The target is a DUF309 domain-containing protein from Pyrobaculum, and the sequence shown may be just one domain of it. The binding site lies mostly on helices, where many charged side chains surround aromatic and aliphatic patches.

Target sequence: MRYLLIVENPGYTPAHREELIKKVRALLPVISVRVAGPHVEVDVKTEDLERAKEAVERIVGGRVVDVVDITFEKVGGGVRRYVDLFNAERFWEAHNALEDLWRESRNPTLQGLILLAASFVKLQEGSPEKFERLMKEALALMQEDIDCVKIREVKEKAEKALVEKKPFKITCL

The binder is a 114-residue nanobody (VHH). Both chains are numbered sequentially, without an antibody numbering scheme.

Starting design: DVQLQESGGGLVQAGGSLRLSCAASGSISDMIYIGWWRQAPGKEREFVARIFDGTDTKLADSVKGRFTISIDSAENTLALQMNRLKPEDTAVYYCFAYEGGDYWGQGTQVTVSS

Structure prediction before any mutation:
Amino acid sequence: MRYLLIVENPGYTPAHREELIKKVRALLPVISVRVAGPHVEVDVKTEDLERAKEAVERIVGGRVVDVVDITFEKVGGGVRRYVDLFNAERFWEAHNALEDLWRESRNPTLQGLILLAASFVKLQEGSPEKFERLMKEALALMQEDIDCVKIREVKEKAEKALVEKKPFKITCL
Amino acid sequence: DVQLQESGGGLVQAGGSLRLSCAASGSISDMIYIGWWRQAPGKEREFVARIFDGTDTKLADSVKGRFTISIDSAENTLALQMNRLKPEDTAVYYCFAYEGGDYWGQGTQVTVSS
């Protein structure tokens, strides 16, 4: 079984990611740790969810506030779900929410939104070089409005984020 | 430009296994998106499996539990391990990559006999 454990962040930044991942991997088969502003995301394989939650809470120093089973289910829900996840800094889930739509349509702007979210995943994983590479590709792909998303506004905010290395909110009108 | 070359296709009995490989001219572990699609006779090309940004794997529902996708960094190849093969897995299997554009291999035939 594979889960995302969303844990309250007591004050970590992506600079702490290497320390955190070493501590949790001493106890659990952890795939990744992603450090957001409001939460720490632990991507883990386990057959004992309650023990995994207890171990992660102790090491991170916060409560598990959400558990997502990602063993077999993909994160669906389209553009509006993407926006909700993106604005919650749940970027790994956000980039998955659009993949099926993109595969069906091959729309470059959907690919760009996927890479935009994926770039922030790399920032949360402490890889600013991969963040920059993915963000530049995302900016090149985003061309047109999609559903409630005004792409020009997203690109302006993303251009600032490329420099500042800070997340932003997407307005869904 | 990315060049992709598939190998490992062939004829196998139902319940058997095959391992497909895809060699690439660029570093596979650095590619944004690399994976496998397949096309059965008279059908549309369909998704099989992919690796996003070197580590994020996804498989189609029809192959979960039977197929495994992986990167061999030392050989710079993408692999598809196919176990418990069924006649409905019969298709041409294409390696696909996205890296500033779409790149397709020529395909390798997999035939599963009953």
């Amino acid at each position: 079984m594979r889960y995302l454990l969303i844990v309250e962040n007591p004050g970590y930044t992506p600079a702490h990611r290497e320390e955190l991942i070493k501590k949790v991997r001493a106890l659990l088969p952890v795939i990744s740790v992603r450090v957001a502003g409001p939460h720490v995301e632990v991507d883990v394989k386990t057959e004992d969810l309650e023990r995994a939650k207890e171990a992660v809470e102790r090491i991170v120093g916060g409560r598990v506030v959400d558990v997502v089973d990602i063993t077999f289910e993909k994160v669906g829900g389209g553009v509006r779900r993407y926006v909700d996840l993106f604005n919650a800094e749940r970027f790994w889930e956000a980039h998955n929410a659009l993949e099926d739509l993109w595969r069906e349509s091959r729309n470059p702007t959907l690919q760009g939104l996927i890479l935009l979210a994926a770039s922030f995943v790399k920032l949360q994983e402490g890889s600013p070089e991969k963040f920059e590479r993915l963000m530049k590709e995302a900016l090149a792909l985003m061309q047109e409005d999609i559903d409630c998303v005004k792409i020009r506004e997203v690109k302006e905010k993303a251009e600032k984020a490329l420099v500042e290395k800070k997340p932003f909110k997407i307005t869904c009108l | 430009d990315v060049q992709l070359q598939e190998s490992g296709g062939g004829l196998v009995q139902a319940g058997g296994s095959l391992r497909l490989s895809c060699a690439a001219s660029g570093s596979i572990s650095d590619m944004i998106y690399i994976g496998w699609w397949r096309q059965a006779p008279g059908k549309e090309r369909e998704f099989v499996a992919r690796i996003f940004d070197g580590t994020d794997t996804k498989l189609a529902d029809s192959v979960k539990g039977r197929f495994t996708i992986s990167i061999d960094s030392a050989e710079n190849t993408l692999a598809l391990q196919m176990n418990r093969l069924k006649p409905e897995d019969t298709a041409v299997y294409y390696c696909f990559a996205y890296e500033g554009g779409d790149y397709w291999g020529q395909g390798t035939q997999v035939t599963v006999s009953s």

All structures and outcomes here are computed predictions, plausible but untested by experiment.

## Variant 1: G100D

Q: If G100D is made in CDR3, would you expect a stronger or weaker binder?

A: Much weaker, by prediction. The binder's Gly100 only grazes target Glu137, and with Asp in its place the model finds no reliable pose. Charge repulsion or the loss of glycine's backbone freedom could be responsible. Gly100 stays.

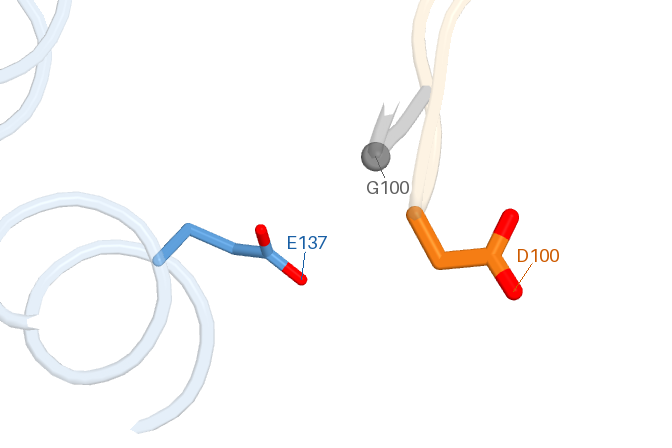
G100D beside target Glu137, with the old side chain gray, the new one orange and target residues blue. Dashes in these pictures mark polar contacts in a single prediction; the discussion ignores those that don't recur across predictions.

## Variant 2: Y33N

Q: How would you characterise the binding outcome of Y33N in CDR1?

A: Predicted binding is impaired. Tyr and Asn both make only marginal contact with target Glu99, so the contacts do not explain the loss. The large ring may fill space or support neighbouring binder residues in a way Asn cannot. Tyr33 is retained.

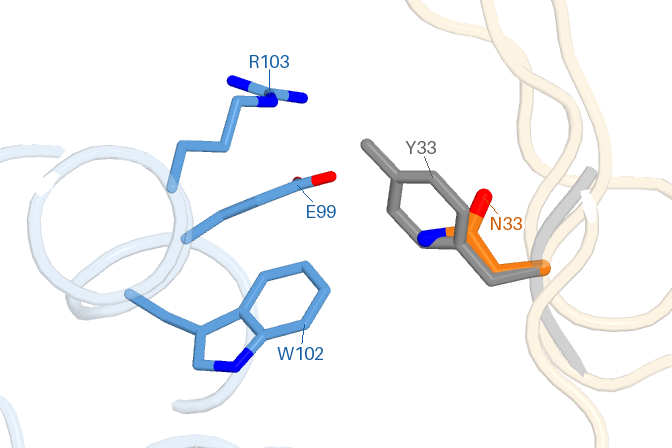
Y33N with target Glu99, Trp102 and Arg103.

## Variant 3: D30N

Q: What is your call on D30N in CDR1: keep, cut or indifferent?

A: Indifferent; modelled binding is flat. Either side chain just brushes target Arg133, which suggests that the negative charge matters little here. Elsewhere, binder Lys64 comes to rest on target Phe72, while binder Tyr98 loses its packing against target Glu137. The replacement is not carried forward.

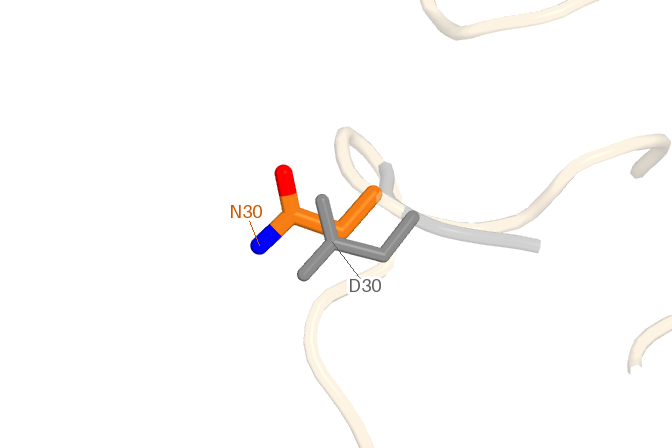
D30N, with no target residue near enough to be drawn.

## Variant 4: K58L

Q: Which direction does predicted binding move with K58L in CDR2?

A: Sharply downward. Binder Lys58 forms salt bridges with target Glu99 and Asp100, although it lies near the positive target Arg103. Leu merely leans on Glu99. Nearby, binder Trp37 shifts from target Arg103 to Arg106, binder Phe52 shifts from target His95 to Leu134, and binder Tyr33 meets target Leu115.

A hydrocarbon side chain probably suits this charged patch poorly because it offers no polar partner. The starting design remains the best so far.

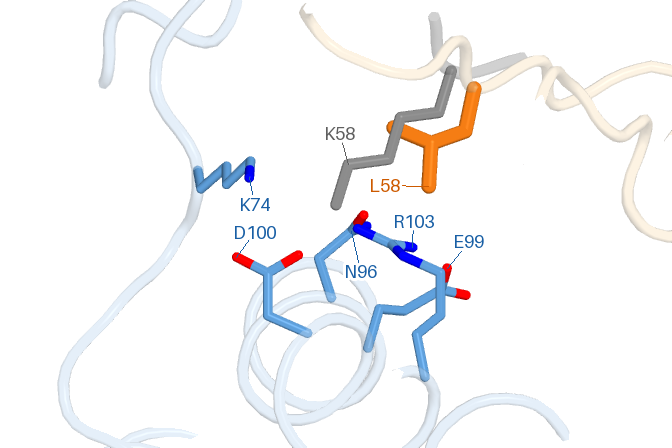
K58L among target Lys74, Asn96, Glu99, Asp100 and Arg103.

## Variant 5: T55D

Q: With T55D in CDR2, is the predicted binder stronger or weaker?

A: Neither; it is comparable to before. Binder Thr55 has no lasting contact with the target. Asp gains a salt bridge to target Lys122 but sits near the negative target Glu125, and binder Lys58 loses its bridge to target Glu99. The gain and the costs may cancel, and Asp is not adopted.

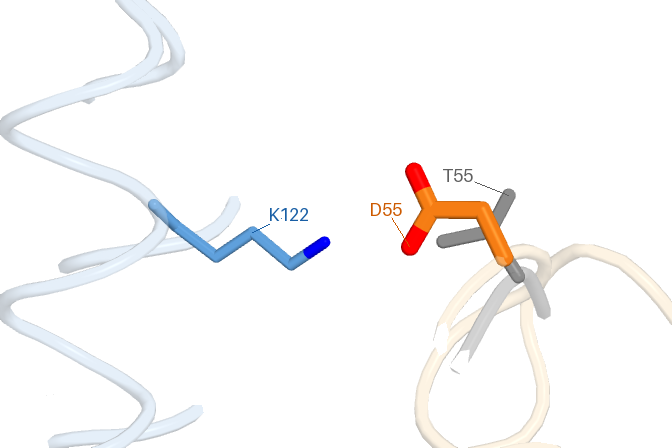
T55D beside target Lys122.

## Variant 6: F52L

Q: What binding outcome do you expect from F52L in CDR2?

A: Impaired binding, in the model. Binder Phe52 lies against target His95 and Ala118, whereas Leu hardly reaches these residues or target Leu115. Both side chains are hydrophobic, so the ring's size and flat face are the likely advantage. Phe52 stays.

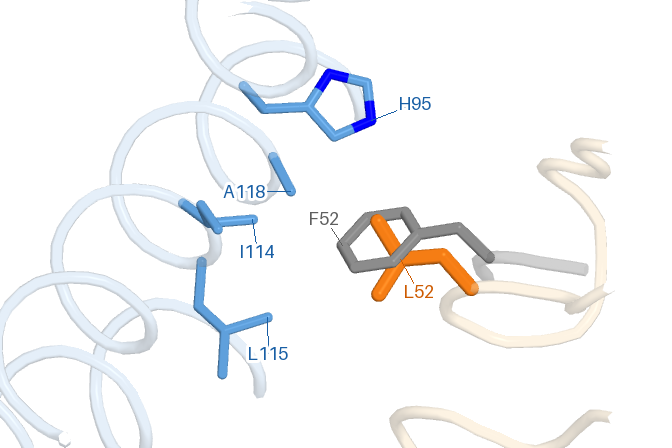
F52L with target His95, Ile114, Leu115 and Ala118.

## Variant 7: D102N

Q: Keep, cut or indifferent: where does D102N in CDR3 fall?

A: Keep; predicted binding improves. Binder Asp102 forms a salt bridge with target Arg106, while Asn hydrogen-bonds to target Gln111 instead. The amide is about the same size, can donate hydrogen bonds and is easier to strip of water, which may outweigh the lost charge pair. This variant becomes the best design so far.

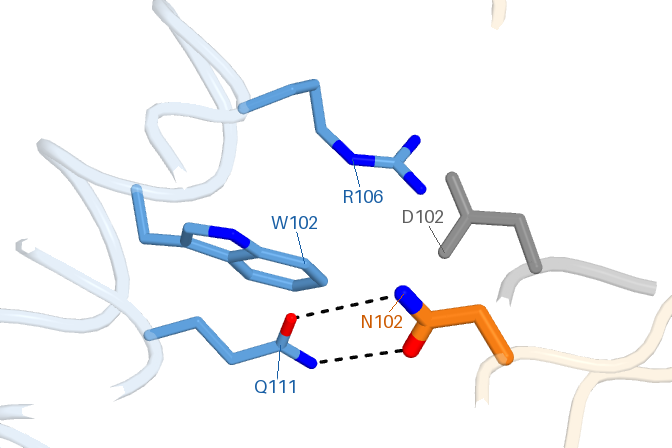
D102N with target Trp102, Arg106 and Gln111.

## Variant 8: K58N

Q: Which way does modelled binding move when K58N is added in CDR2?

A: Upward. In the best design so far, Lys58 bridges to target Glu99 but sits close to the like charge of target Arg103. Asn gives up the bridge and hydrogen-bonds to that arginine, and binder Trp37 gains packing against target Trp102.

Unlike Leu, Asn seems to turn a repulsive neighbour into a polar partner. K58N is carried forward with D102N.

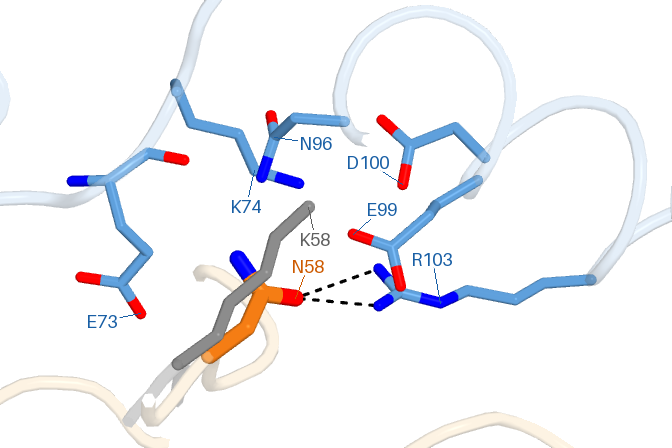
K58N among target Glu73, Lys74, Asn96, Glu99, Asp100 and Arg103.

## Variant 9: N102Q

Q: If N102Q is made in CDR3, would you call the result stronger or weaker?

A: Far weaker, as computed. Binder Asn102 hydrogen-bonds to target Gln111, but Gln only skims that residue and target Trp102. Binder Tyr33 and Phe96 also lose their packing on target His95 and Trp102, respectively. New contacts arise with target Arg106 and Glu73, including a like-charge approach of binder Asp56 to Glu73.

One extra methylene apparently puts the amide out of position and unsettles its surroundings. Asn102 stays.

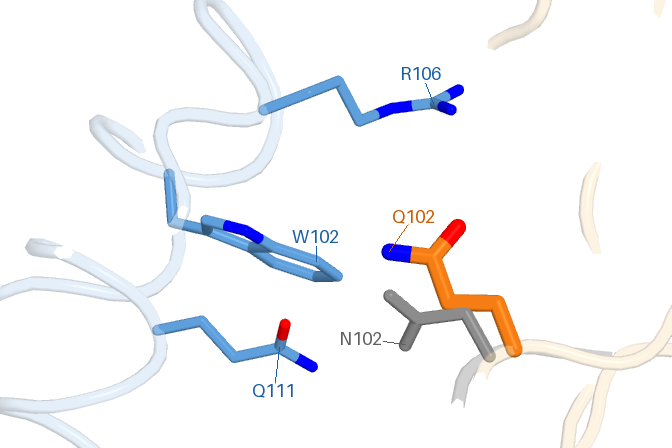
N102Q with target Trp102, Arg106 and Gln111.

## Variant 10: N58Y

Q: How would you describe the binding outcome of N58Y in CDR2?

A: Predicted binding is badly impaired. The hydrogen bond from binder Asn58 to target Arg103 gives way to ring packing against target Lys74 and Arg103, and binder Phe96 no longer rests on target Trp102. Together with K58L, this suggests that packing cannot substitute for a well-placed polar contact here. Asn58 is retained.

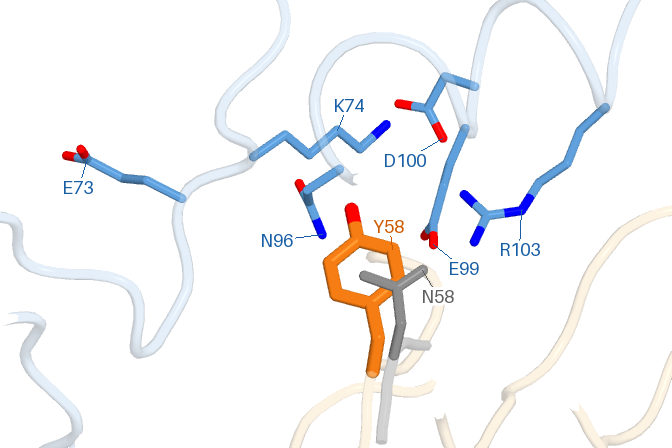
N58Y among target Glu73, Lys74, Asn96, Glu99, Asp100 and Arg103.

## Variant 11: I32V

Q: What is the call on I32V in CDR1: keep, cut or indifferent?

A: Indifferent; computed binding is flat. Both Ile and Val sit against target Leu134, so the smaller branched side chain appears sufficient. A salt bridge also forms between binder Asp61 and target Lys74, without a net benefit. The best design so far keeps Ile32.

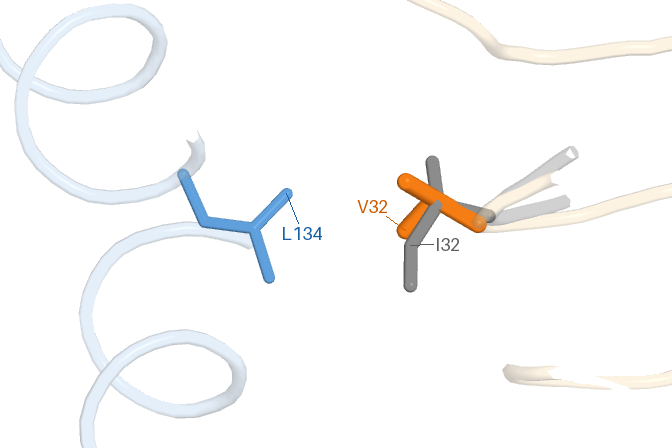
I32V beside target Leu134.

## Variant 12: Y33F

Q: In which direction does Y33F in CDR1 move predicted binding?

A: Steeply downward. In the best design so far, Tyr33 nestles against target His95 and Leu115. Phe keeps both contacts and adds target Ile114, so packing does not account for the drop.

Since Asn also fares worse than Tyr, the position may need both the ring and its hydroxyl, although no target hydrogen bond to that hydroxyl is evident. Tyr33 stays.

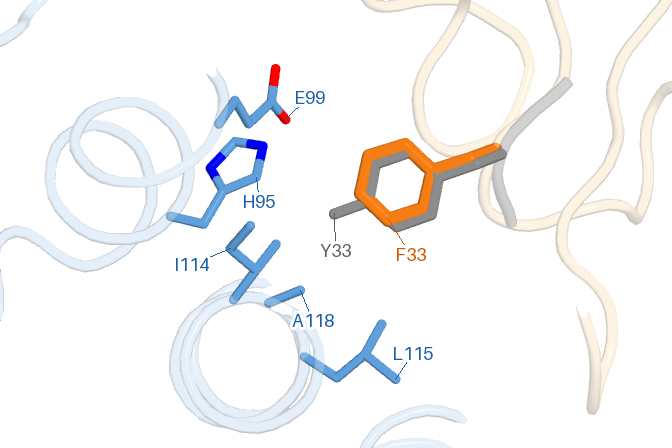
Y33F with target His95, Glu99, Ile114, Leu115 and Ala118.

## Variant 13: N102D

Q: If N102D restores the starting residue in CDR3, is the binder stronger or weaker?

A: Much weaker, the model predicts. The hydrogen bond to target Gln111 disappears, and Asp now makes only glancing contact with target Arg106, its former salt-bridge partner. Among other shifts, binder Tyr33 and Trp37 lose their packing on target His95 and Arg103, respectively, while new contacts form with target Arg106, Arg133 and Leu134.

Asp has Asn's length and Gln has its amide, but the position seems to need both features. Asn102 stays.

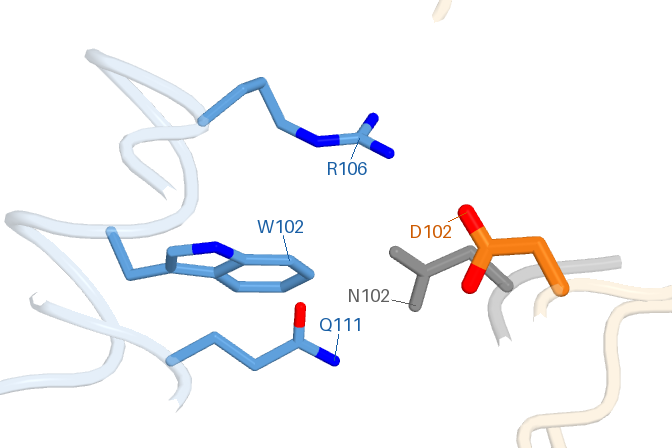
N102D with target Trp102, Arg106 and Gln111.

## Variant 14: L59F

Q: How would you characterise binding after L59F in CDR2?

A: Essentially unchanged, by prediction. Neither Leu nor Phe holds a steady contact with the target, which probably explains the tolerance. The salt bridge between binder Asp61 and target Lys74 appears here too, again without an overall gain. Leu59 is retained.

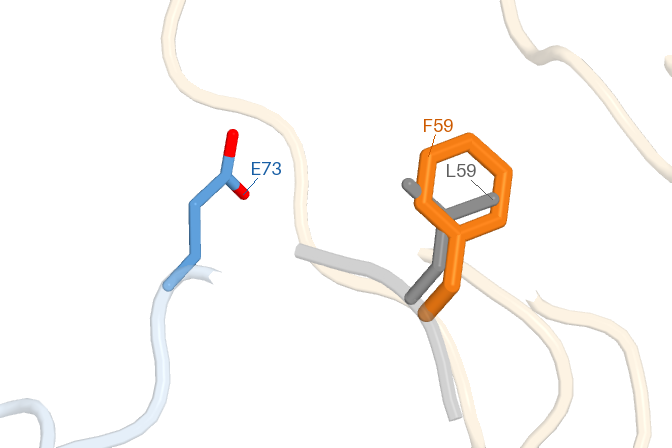
L59F with target Glu73.

## Variant 15: T55Y

Q: Which direction does modelled binding take with T55Y in CDR2?

A: Upward. Where binder Thr55 has no stable partner, Tyr lies against target Ile31, Ser32 and Glu125 and hydrogen-bonds to target Arg34 and Glu125. Its length and polar tip plausibly extend the interface onto the target's strands, without the repulsion that Asp meets near Glu125. T55Y is carried forward.

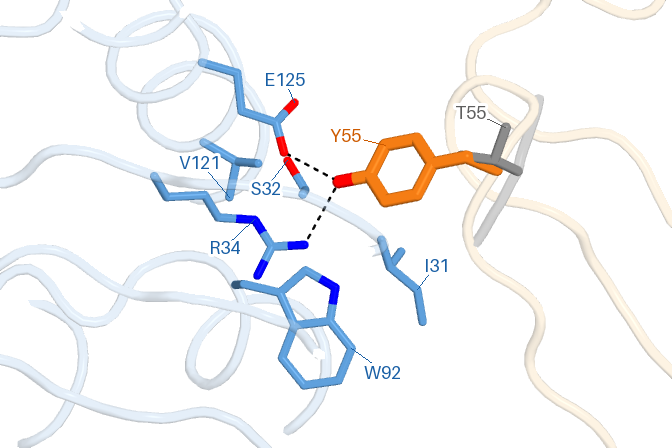
T55Y with target Ile31, Ser32, Arg34, Trp92, Val121 and Glu125.

## What this target wants

The best design overall combines T55Y, K58N and D102N. It is predicted to bind far better than the starting design, and its interface is modelled with confidence.

Final design: DVQLQESGGGLVQAGGSLRLSCAASGSISDMIYIGWWRQAPGKEREFVARIFDGYDTNLADSVKGRFTISIDSAENTLALQMNRLKPEDTAVYYCFAYEGGNYWGQGTQVTVSS

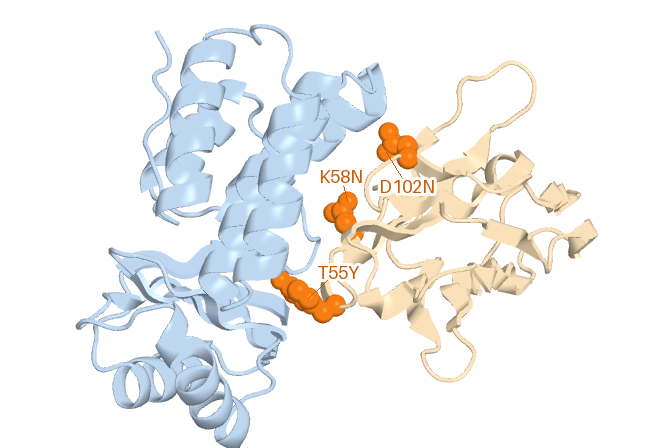
The whole final complex, with the target pale blue, the binder pale orange and the side chains changed by T55Y, K58N and D102N as orange spheres.

The predictions favor short, neutral amides at binder positions 58 and 102, hydrogen-bonding to target Arg103 and Gln111, respectively. They also favor aromatic side chains at three binder positions: Tyr33 against target His95, Phe52 against target His95, Ala118 and Val121, and Tyr55 spanning the target's strands and Glu125. At binder position 32, either Ile or Val covers target Leu134.

Other modelled contacts come from positions that are never varied, so their individual importance is untested. Binder Trp37 and Phe47 rest on target Arg103, and binder Tyr98 lies against target Gln111, Leu115 and Glu137. Salt bridges join binder Arg50 to target Glu99, binder Asp53 to target Lys122 and Lys130, binder Asp56 to target Arg2, and binder Glu99 to target Arg133.

On the binder, the predictions argue against Asp in place of Gly100, Asn or Phe at 33, Leu at 52, Leu or Tyr at 58, and Asp or Gln at 102. Although the site is rich in charges, an extra salt bridge does not reliably improve predicted binding. The gains come with neutral side chains whose length places a hydrogen-bonding group beside a partner.